The target was a Streptomyces killer toxin-like beta/gamma crystallin domain-containing protein from Catellatospora coxensis, possibly a single domain of it. Its site was a patch of beta strands and neighbouring loops, with hydrophobic side chains set among polar ones. The binder was a nanobody, numbered here sequentially along its chain. All structures and outcomes were computed, and none was tested experimentally.

Target sequence: MGRRTSWYRSLRMTGVALAAAAVAATVVPAPAHATYVVHCETKASQIHATAGSWCFAGTGSIPVNIPQTSLVLAGDRNLLVEFSDGSSVKVNAWAIRSVCVQIFNSCVPRNTVRITRS

Starting nanobody: QVQLAETGGGLVQPGGARTLSCAASESILSFISVGWYRQAPGKPRELVAEIRFDGVLVYGDSLKGRFTISRDNAANTVNLQMNNLAPEDTALYYCNAMILRSKEYYTYWGQGTQVTVSS

A model of the two together, with the target as the first chain:
């Protein structure tokens, strides 16, 4: 008796196994970053480059493209600054870090590609 | 209140040299940075050179190695030596300083000194 129908129907009733509703968790996370560019304020994080200064507020991580970065001011938050060469520096709140690498007789600035305020 | 006073501007012939001096009302060693910016008419202000609290020197891209910044601790000045001047160096030159005080960053500017390179 190939009564796989009953077994089959039980399996079909557990067709839930089909996970046809295999709905990936679609919870939209909070924005990946809430750090944003601002007018330079006395408490903001600052990235100083040859072409000018960039200032940031909020918390979280933001991708940037700031060539020739030479000075980092953390401001009112801890700052992680990531460079295009894969290196990074952590700068505690209100700390200041020169990120210009002295090579031979010159300062070689670095390209900032991400900052994270926390 | 920090005060910055620039001296050394004036008229100069092409190929000439000038030294600008910035005197500060506080010890120049207390600043995060002290440096020079310039602005020609109709152009944005640009970095010329700065010296940092840790002795690092930074120069603007357009200088072609003709300018040197230095600190004179005895005179409490930051000096800009400009060599081989050309008409494109004509600008108002500003001293700029930044300090961290009471968990705030303060930026100060001098009144500027004019450098004019006659063509």
């Amino acid at each position: 008796m190939g009564r796989r129908t009953s077994w089959y129907r039980s399996l079909r009733m557990t067709g839930v196994a089909l996970a046809a509703a295999a709905v990936a968790a679609t919870v939209v996370p909070a924005p990946a970053h809430a750090t944003y560019v601002v007018h330079c304020e006395t408490k903001a994080s600052q990235i100083h480059a040859t072409a000018g200064s960039w200032c940031f507020a909020g918390t979280g991580s933001i991708p940037v493209n700031i060539p020739q970065t030479s000075l980092v001011l953390a401001g009112d938050r801890n700052l992680l600054v990531e460079f295009s060469d894969g290196s990074s520096v952590k700068v505690n709140a209100w700390a200041i870090r020169s990120v210009c690498v002295q090579i031979f007789n010159s300062c070689v600035p670095r390209n900032t590609v991400r900052i994270t305020r926390s | 209140q920090v005060q910055l006073a620039e001296t050394g501007g004036g008229l100069v012939q092409p190929g000439g040299a000038r030294t600008l001096s910035c005197a500060a009302s506080e010890s120049i060693l207390s600043f995060i940075s002290v440096g020079w910016y310039r602005q020609a008419p109709g152009k944005p202000r640009e970095l010329v050179a700065e010296i940092r609290f840790d002795g690092v020197l930074v120069y603007g891209d357009s200088l072609k190695g003709r300018f040197t910044i230095s600190r004179d601790n005895a005179a409490n000045t930051v000096n800009l030596q400009m060599n081989n001047l050309a008409p494109e160096d004509t600008a108002l030159y500003y001293c700029n300083a930044m300090i961290l005080r009471s968990k705030e960053y303060y930026t100060y500017w001098g009144q500027g000194t004019q450098v004019t390179v006659s063509s």

The starting design was the first baseline, and each variant was made from the best design so far. The first change was F53I in CDR2, where Phe53 lay against the target's Ile96. The prediction was essentially unchanged. The binder shifted, Ile53 met target Leu71 instead, and binder Arg52 traded contacts at Ser70 and Leu71 for His48 and Ala49, an apparently even exchange.

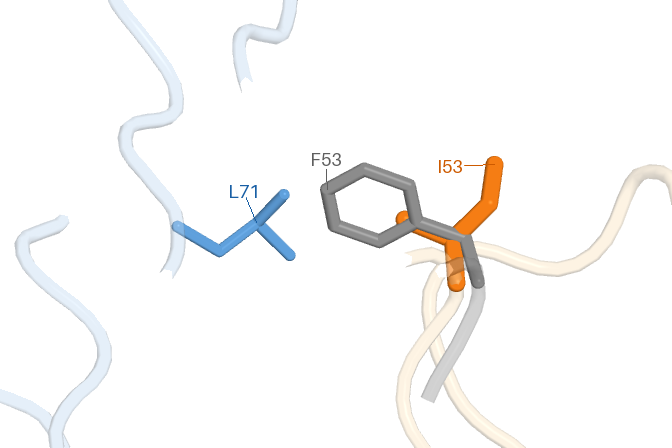
F53I near target Leu71, with the old binder laid onto the new pose, the old side chain gray, the new one orange and target residues blue. Each close-up shows one of several predicted models, with close polar atoms joined by dashes; a bond that most other predictions lack is treated as absent in the text.

E104Y+Y105T altered CDR3. Glu104 rested on the target's Thr42 and Lys43, while Tyr105 paired backbones with Thr42, hydrogen-bonded to the Gly75 backbone and lay against Leu73, Gly75 and Trp94. The result was a predicted loss, with no reliable binding pose. Threonine probably could not span the tyrosine's patch, though either change could have been responsible.

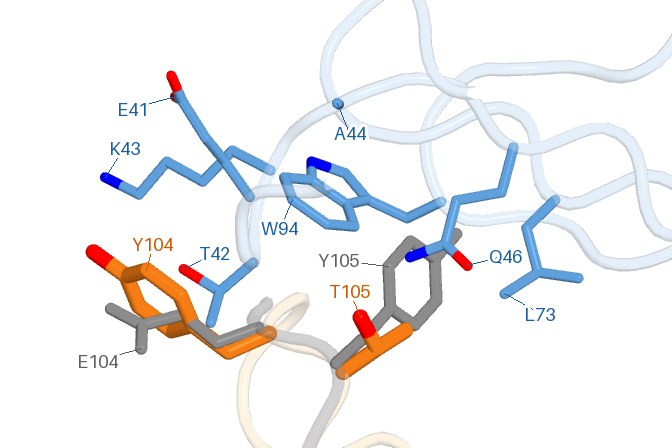
E104Y+Y105T laid onto the earlier pose, near target Thr42, Lys43, Leu73 and Trp94.

D54N replaced a CDR2 aspartate that only grazed the target's Ser98. It was predicted to weaken binding and left the pose uncertain. So faint a contact did not explain this, though the charge may have mattered.

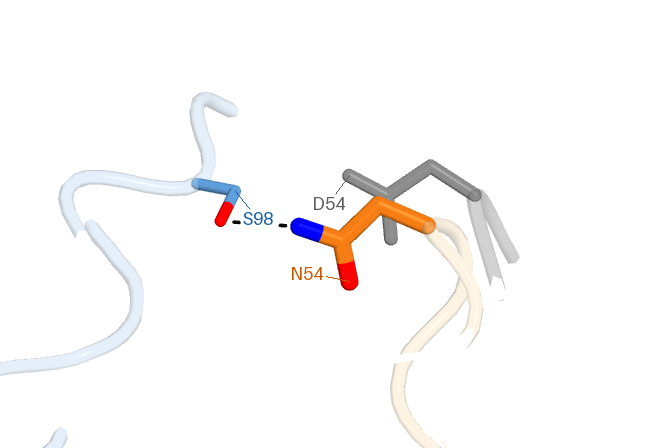
D54N beside target Ser98.

M98Q+Y105W changed Met98, which sat against target His48, and Tyr105, with its contacts around target Thr42 and Trp94. This variant came out behind in the prediction and could not be placed reliably. The larger ring may have fitted poorly, or glutamine may have been too polar.

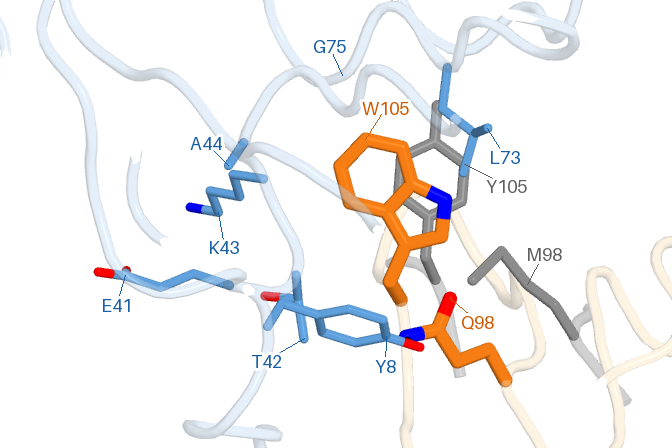
M98Q+Y105W near target Thr42, Lys43, Leu73 and Gly75.

V56N+Y105L replaced Val56, which touched target Cys107, along with the same tyrosine. A predicted loss followed, again without a dependable pose. Asparagine made a nonpolar contact polar, and leucine lacked tyrosine's ring and hydroxyl; either could have been costly.

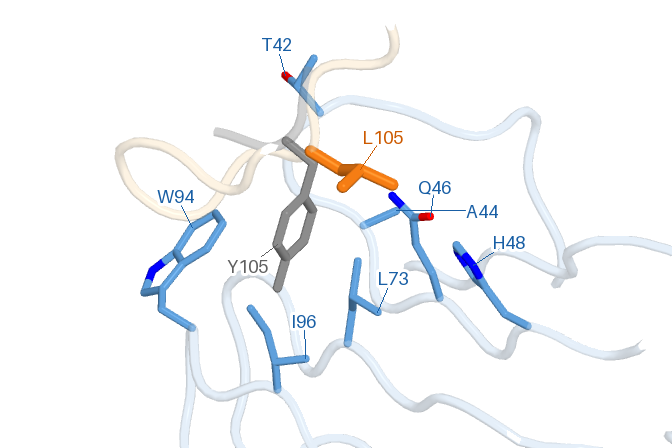
Y105L laid onto the earlier pose, near target Thr42, Leu73 and Trp94.

In F53L+V58H, the old phenylalanine contacted target Ile96 and the valine brushed Ser70. The pair was predicted to weaken binding, and no convincing pose emerged. Since isoleucine had been tolerated at 53, the bulkier histidine was a plausible cause, but unproven.

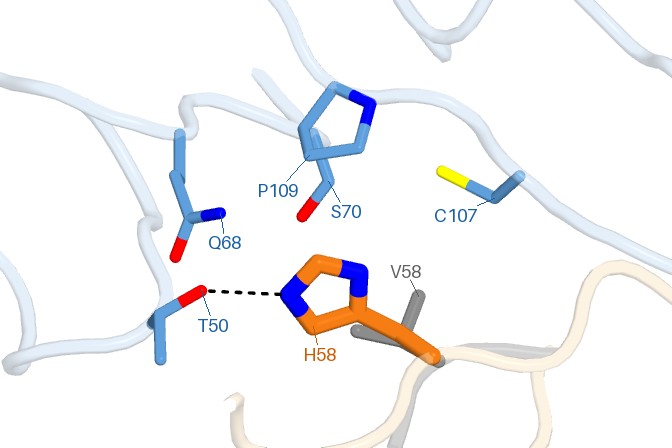
V58H near target Thr50, Gln68, Ser70 and Cys107.

S33F changed a CDR1 serine that had no steady contact with the target. It came out ahead in the prediction and became the baseline. Phe33 settled against the target's His48 and Leu71, probably covering ring and aliphatic surface that serine was too short to reach.

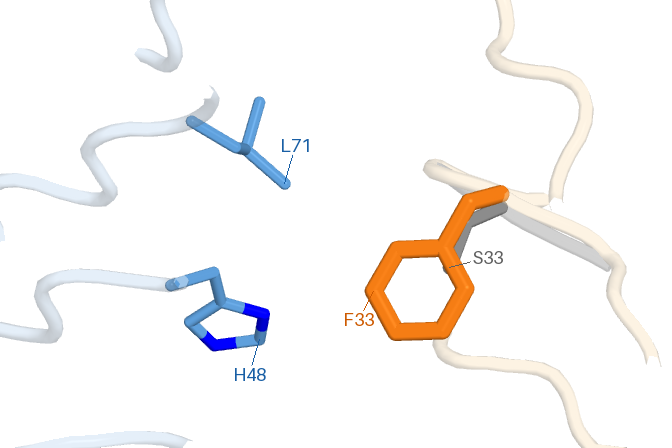
S33F beside target His48 and Leu71.

R52L+T107D came next. Arg52 hydrogen-bonded to target Ser70 and Ser98 and leaned on Ser70 and Leu71, while Thr107 had no lasting contact. The pair gave a large predicted gain and became the baseline. Leu52 kept the packing without the hydrogen bonds, and Asp107 stayed unengaged. Binder Glu50 now packed against and hydrogen-bonded to target His48, framework Leu47 reached target Thr50, and binder Met98 lost its hold on His48 and Leu73. Leucine may have suited this partly nonpolar spot better than a long cation, but neither change was tested alone.

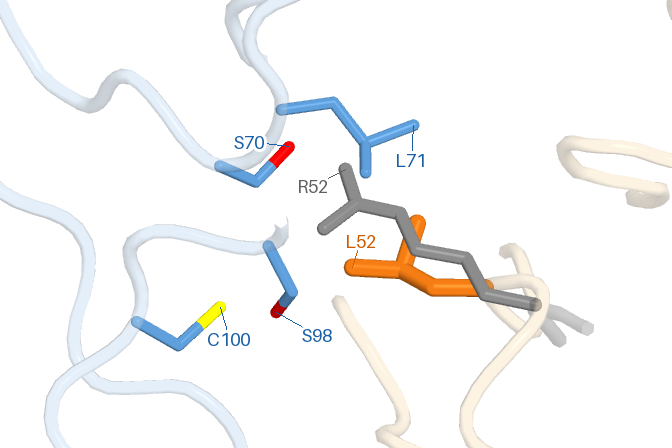
R52L near target Ser70, Leu71, Ser98 and Cys100.

K103R exchanged a CDR3 lysine lying on the target's Trp94. Predicted binding held level, so the baseline stayed. Arginine lay on the same ring, suggesting that either long, positive side chain served.

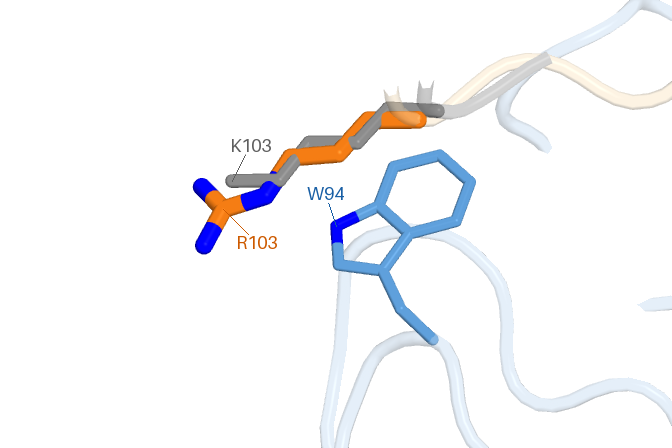
K103R beside target Trp94.

Y59F+L100F changed Tyr59, which had no steady partner, and Leu100, which contacted target Trp94. The prediction scarcely moved. Phe100 kept that contact and Phe59 skimmed target Thr50 and Ser106. Binder Tyr105 traded Trp94 for Ile96 and Leu52 lost Leu71, so packing seemed redistributed rather than improved.

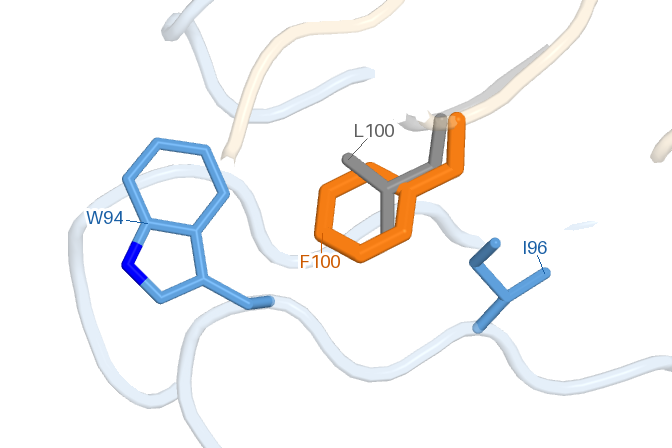
L100F near target Trp94 and Ile96.

D54L replaced the aspartate, which in this baseline hydrogen-bonded to target Ser98. It was a predicted loss. Leu54 found no steady partner and binder Val56 lost target Gln102, despite new contacts elsewhere with Ile96 and Gly2. Together with the asparagine result, this suggested a preference for the carboxylate itself.

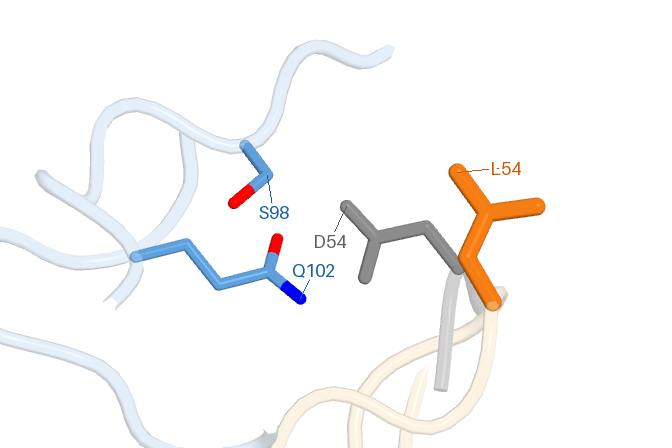
D54L near target Ser98 and Gln102.

F53V+M98L changed Phe53, now spanning the target's Leu71, Ile96 and Ser98, and Met98, which grazed Gln46 and Leu73. The variant came out far behind in the prediction. Leu98 kept the same faint contacts, but Val53 only just reached Ile96, and binder Leu52 lost Leu71. Valine was probably too small for this patch, although its effect was not isolated.

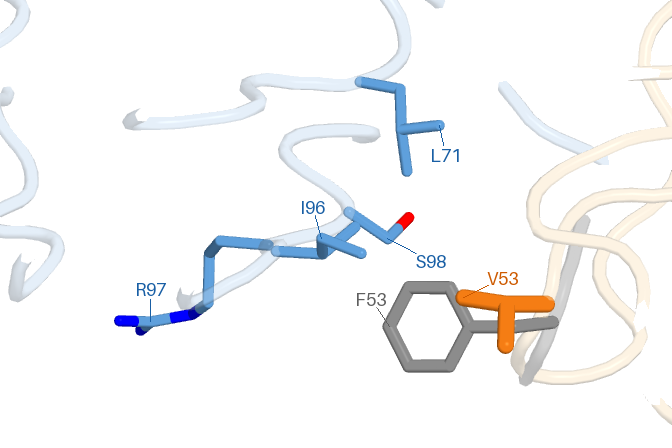
F53V near target Leu71, Ile96, Arg97 and Ser98.

In V56I+K103R, the valine lay against target Cys100, Gln102 and Cys107, and the lysine against Trp94. Predicted binding was about the same. Both replacements kept those partners, as might be expected of such similar side chains.

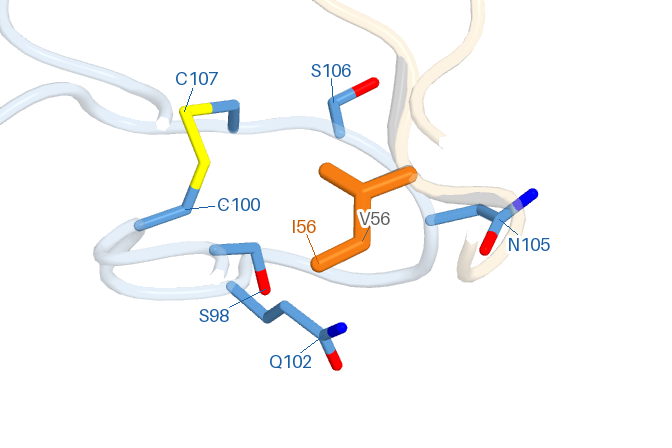
V56I near target Cys100, Gln102 and Cys107.

F33Y+L57F changed Phe33, on target His48 and Leu71, and Leu57, whose backbone paired with target Asn105 and Cys107. The variant drew level in the prediction. All those contacts survived, probably because tyrosine retained the ring and the pairing at 57 ran through main-chain atoms.

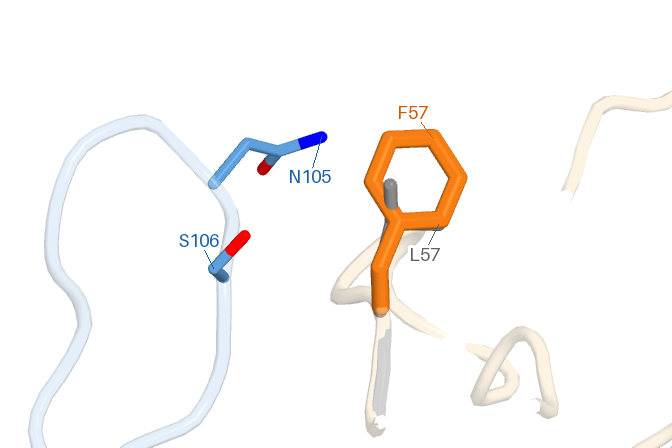
L57F near target Asn105 and Ser106.

F33T+L52K replaced the same ring and Leu52, which sat on target Ser70 and Leu71. It was predicted to weaken binding greatly. Thr33 hydrogen-bonded to target Arg9 instead, and Lys52 bonded to Ser70 while still touching Leu71. Binder Glu50 and Leu47 lost His48 and Thr50, although Met98 regained His48. The new polar bonds apparently did not repay the lost packing, consistent with the earlier results at both positions.

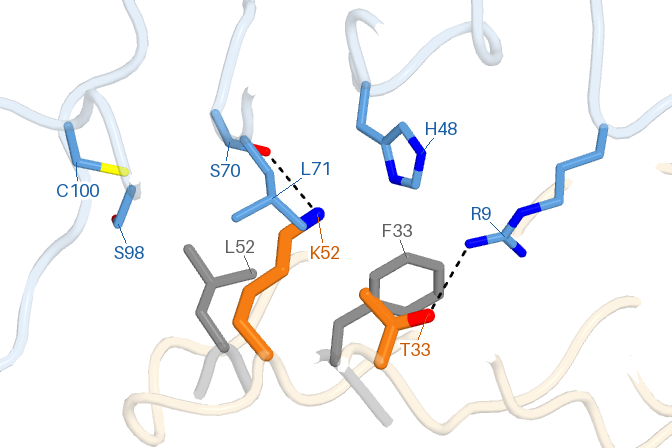
F33T+L52K near target Arg9, His48, Ser70 and Leu71.

G55H+E104Q changed Gly55, whose backbone hydrogen-bonded to target Asn105, and Glu104, which rested on Thr42 and Lys43. There was no clear predicted gain or loss. His55 made no steady contact and Gln104 kept only Lys43, so neither the glycine's bond nor the glutamate's charge appeared essential.

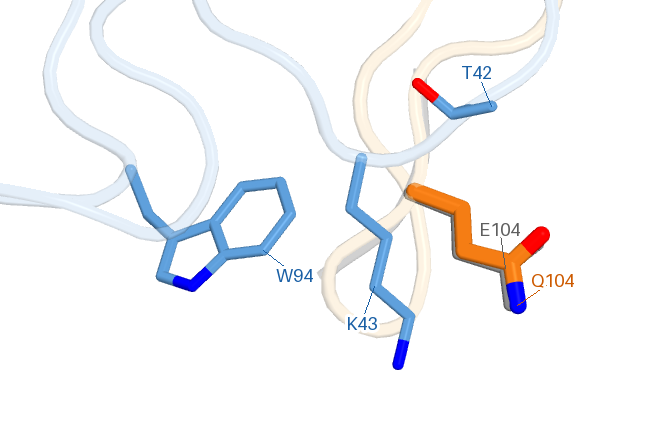
E104Q near target Thr42, Lys43 and Trp94.

G55T+L100F changed that glycine, bonded to target Asn105, and Leu100, against Trp94. The outcome was a large predicted loss with no trustworthy pose. Phe100 had been tolerated in another pairing, which cast suspicion on threonine. Its branching near the backbone may have strained the CDR2 turn where histidine had not.

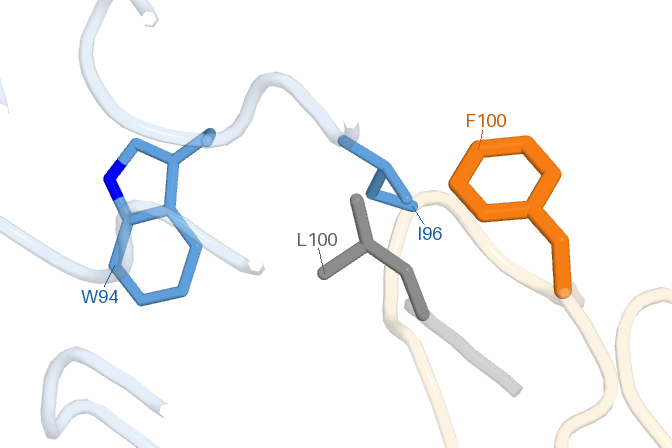
L100F laid onto the earlier pose, near target Trp94 and Ile96.

E50G+Y59F changed Glu50, which packed on and hydrogen-bonded to target His48, and the unengaged Tyr59. It came out far behind in the prediction. Gly50 had no steady contact and the binder shifted, bringing Phe59 onto target Asn105, Ser106 and Cys107. Binder Phe33, Leu47 and Phe53 lost His48, Thr50 and Leu71, respectively. Because Y59F had been tolerated earlier, removing the glutamate was the likelier cause.

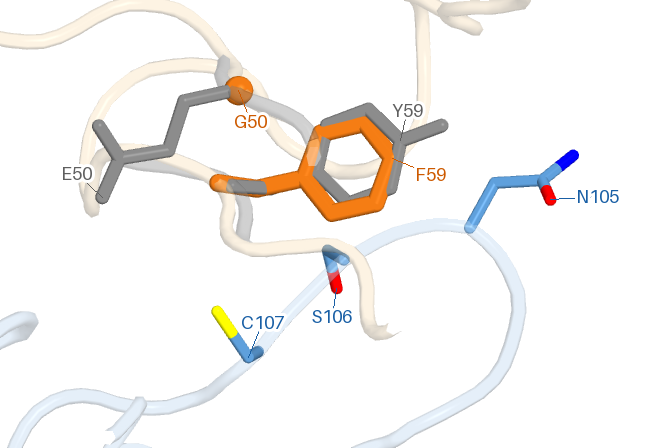
E50G+Y59F near target Asn105, Ser106 and Cys107, with the old binder laid onto the new pose.

The best design overall carried S33F+R52L+T107D. It came out far ahead of the start in the prediction, with a moderately confident interface.

Final nanobody: QVQLAETGGGLVQPGGARTLSCAASESILSFIFVGWYRQAPGKPRELVAEILFDGVLVYGDSLKGRFTISRDNAANTVNLQMNNLAPEDTALYYCNAMILRSKEYYDYWGQGTQVTVSS

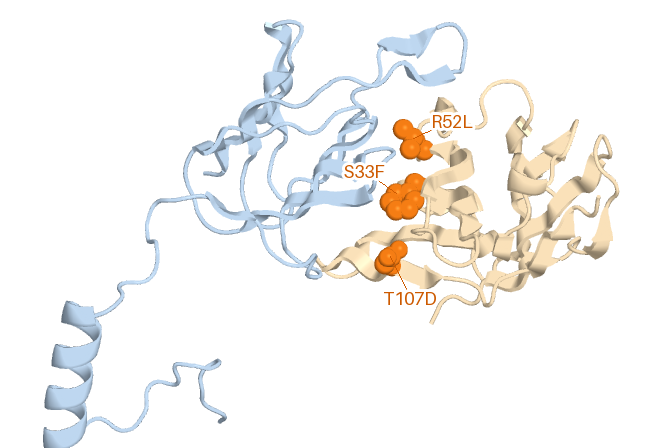
The final complex, with the target pale blue, the binder pale orange and side chains that differ from the start as orange spheres.

The predictions favored covering the target's His48, Leu71 and Ile96 with an aromatic ring at binder position 33, leucine at 52 and a sizeable hydrophobic residue at 53. Around that core they favored Glu50 facing target His48 and Asp54 facing target Ser98. Valine or isoleucine at 56 suited the target's Cys100, Gln102 and Cys107, while position 57 contributed through its backbone. In CDR3, they favored keeping Tyr105 against target Thr42, Leu73, Gly75 and Trp94, with leucine at 100 and lysine or arginine at 103 on that tryptophan.

The predictions argued against small side chains at 33, 50 and 53, a positive charge at 52, threonine at 55, and replacing Asp54 or Tyr105. Apart from the results for Ser33 and Asp54, those cautions rested on paired changes and remained inferences.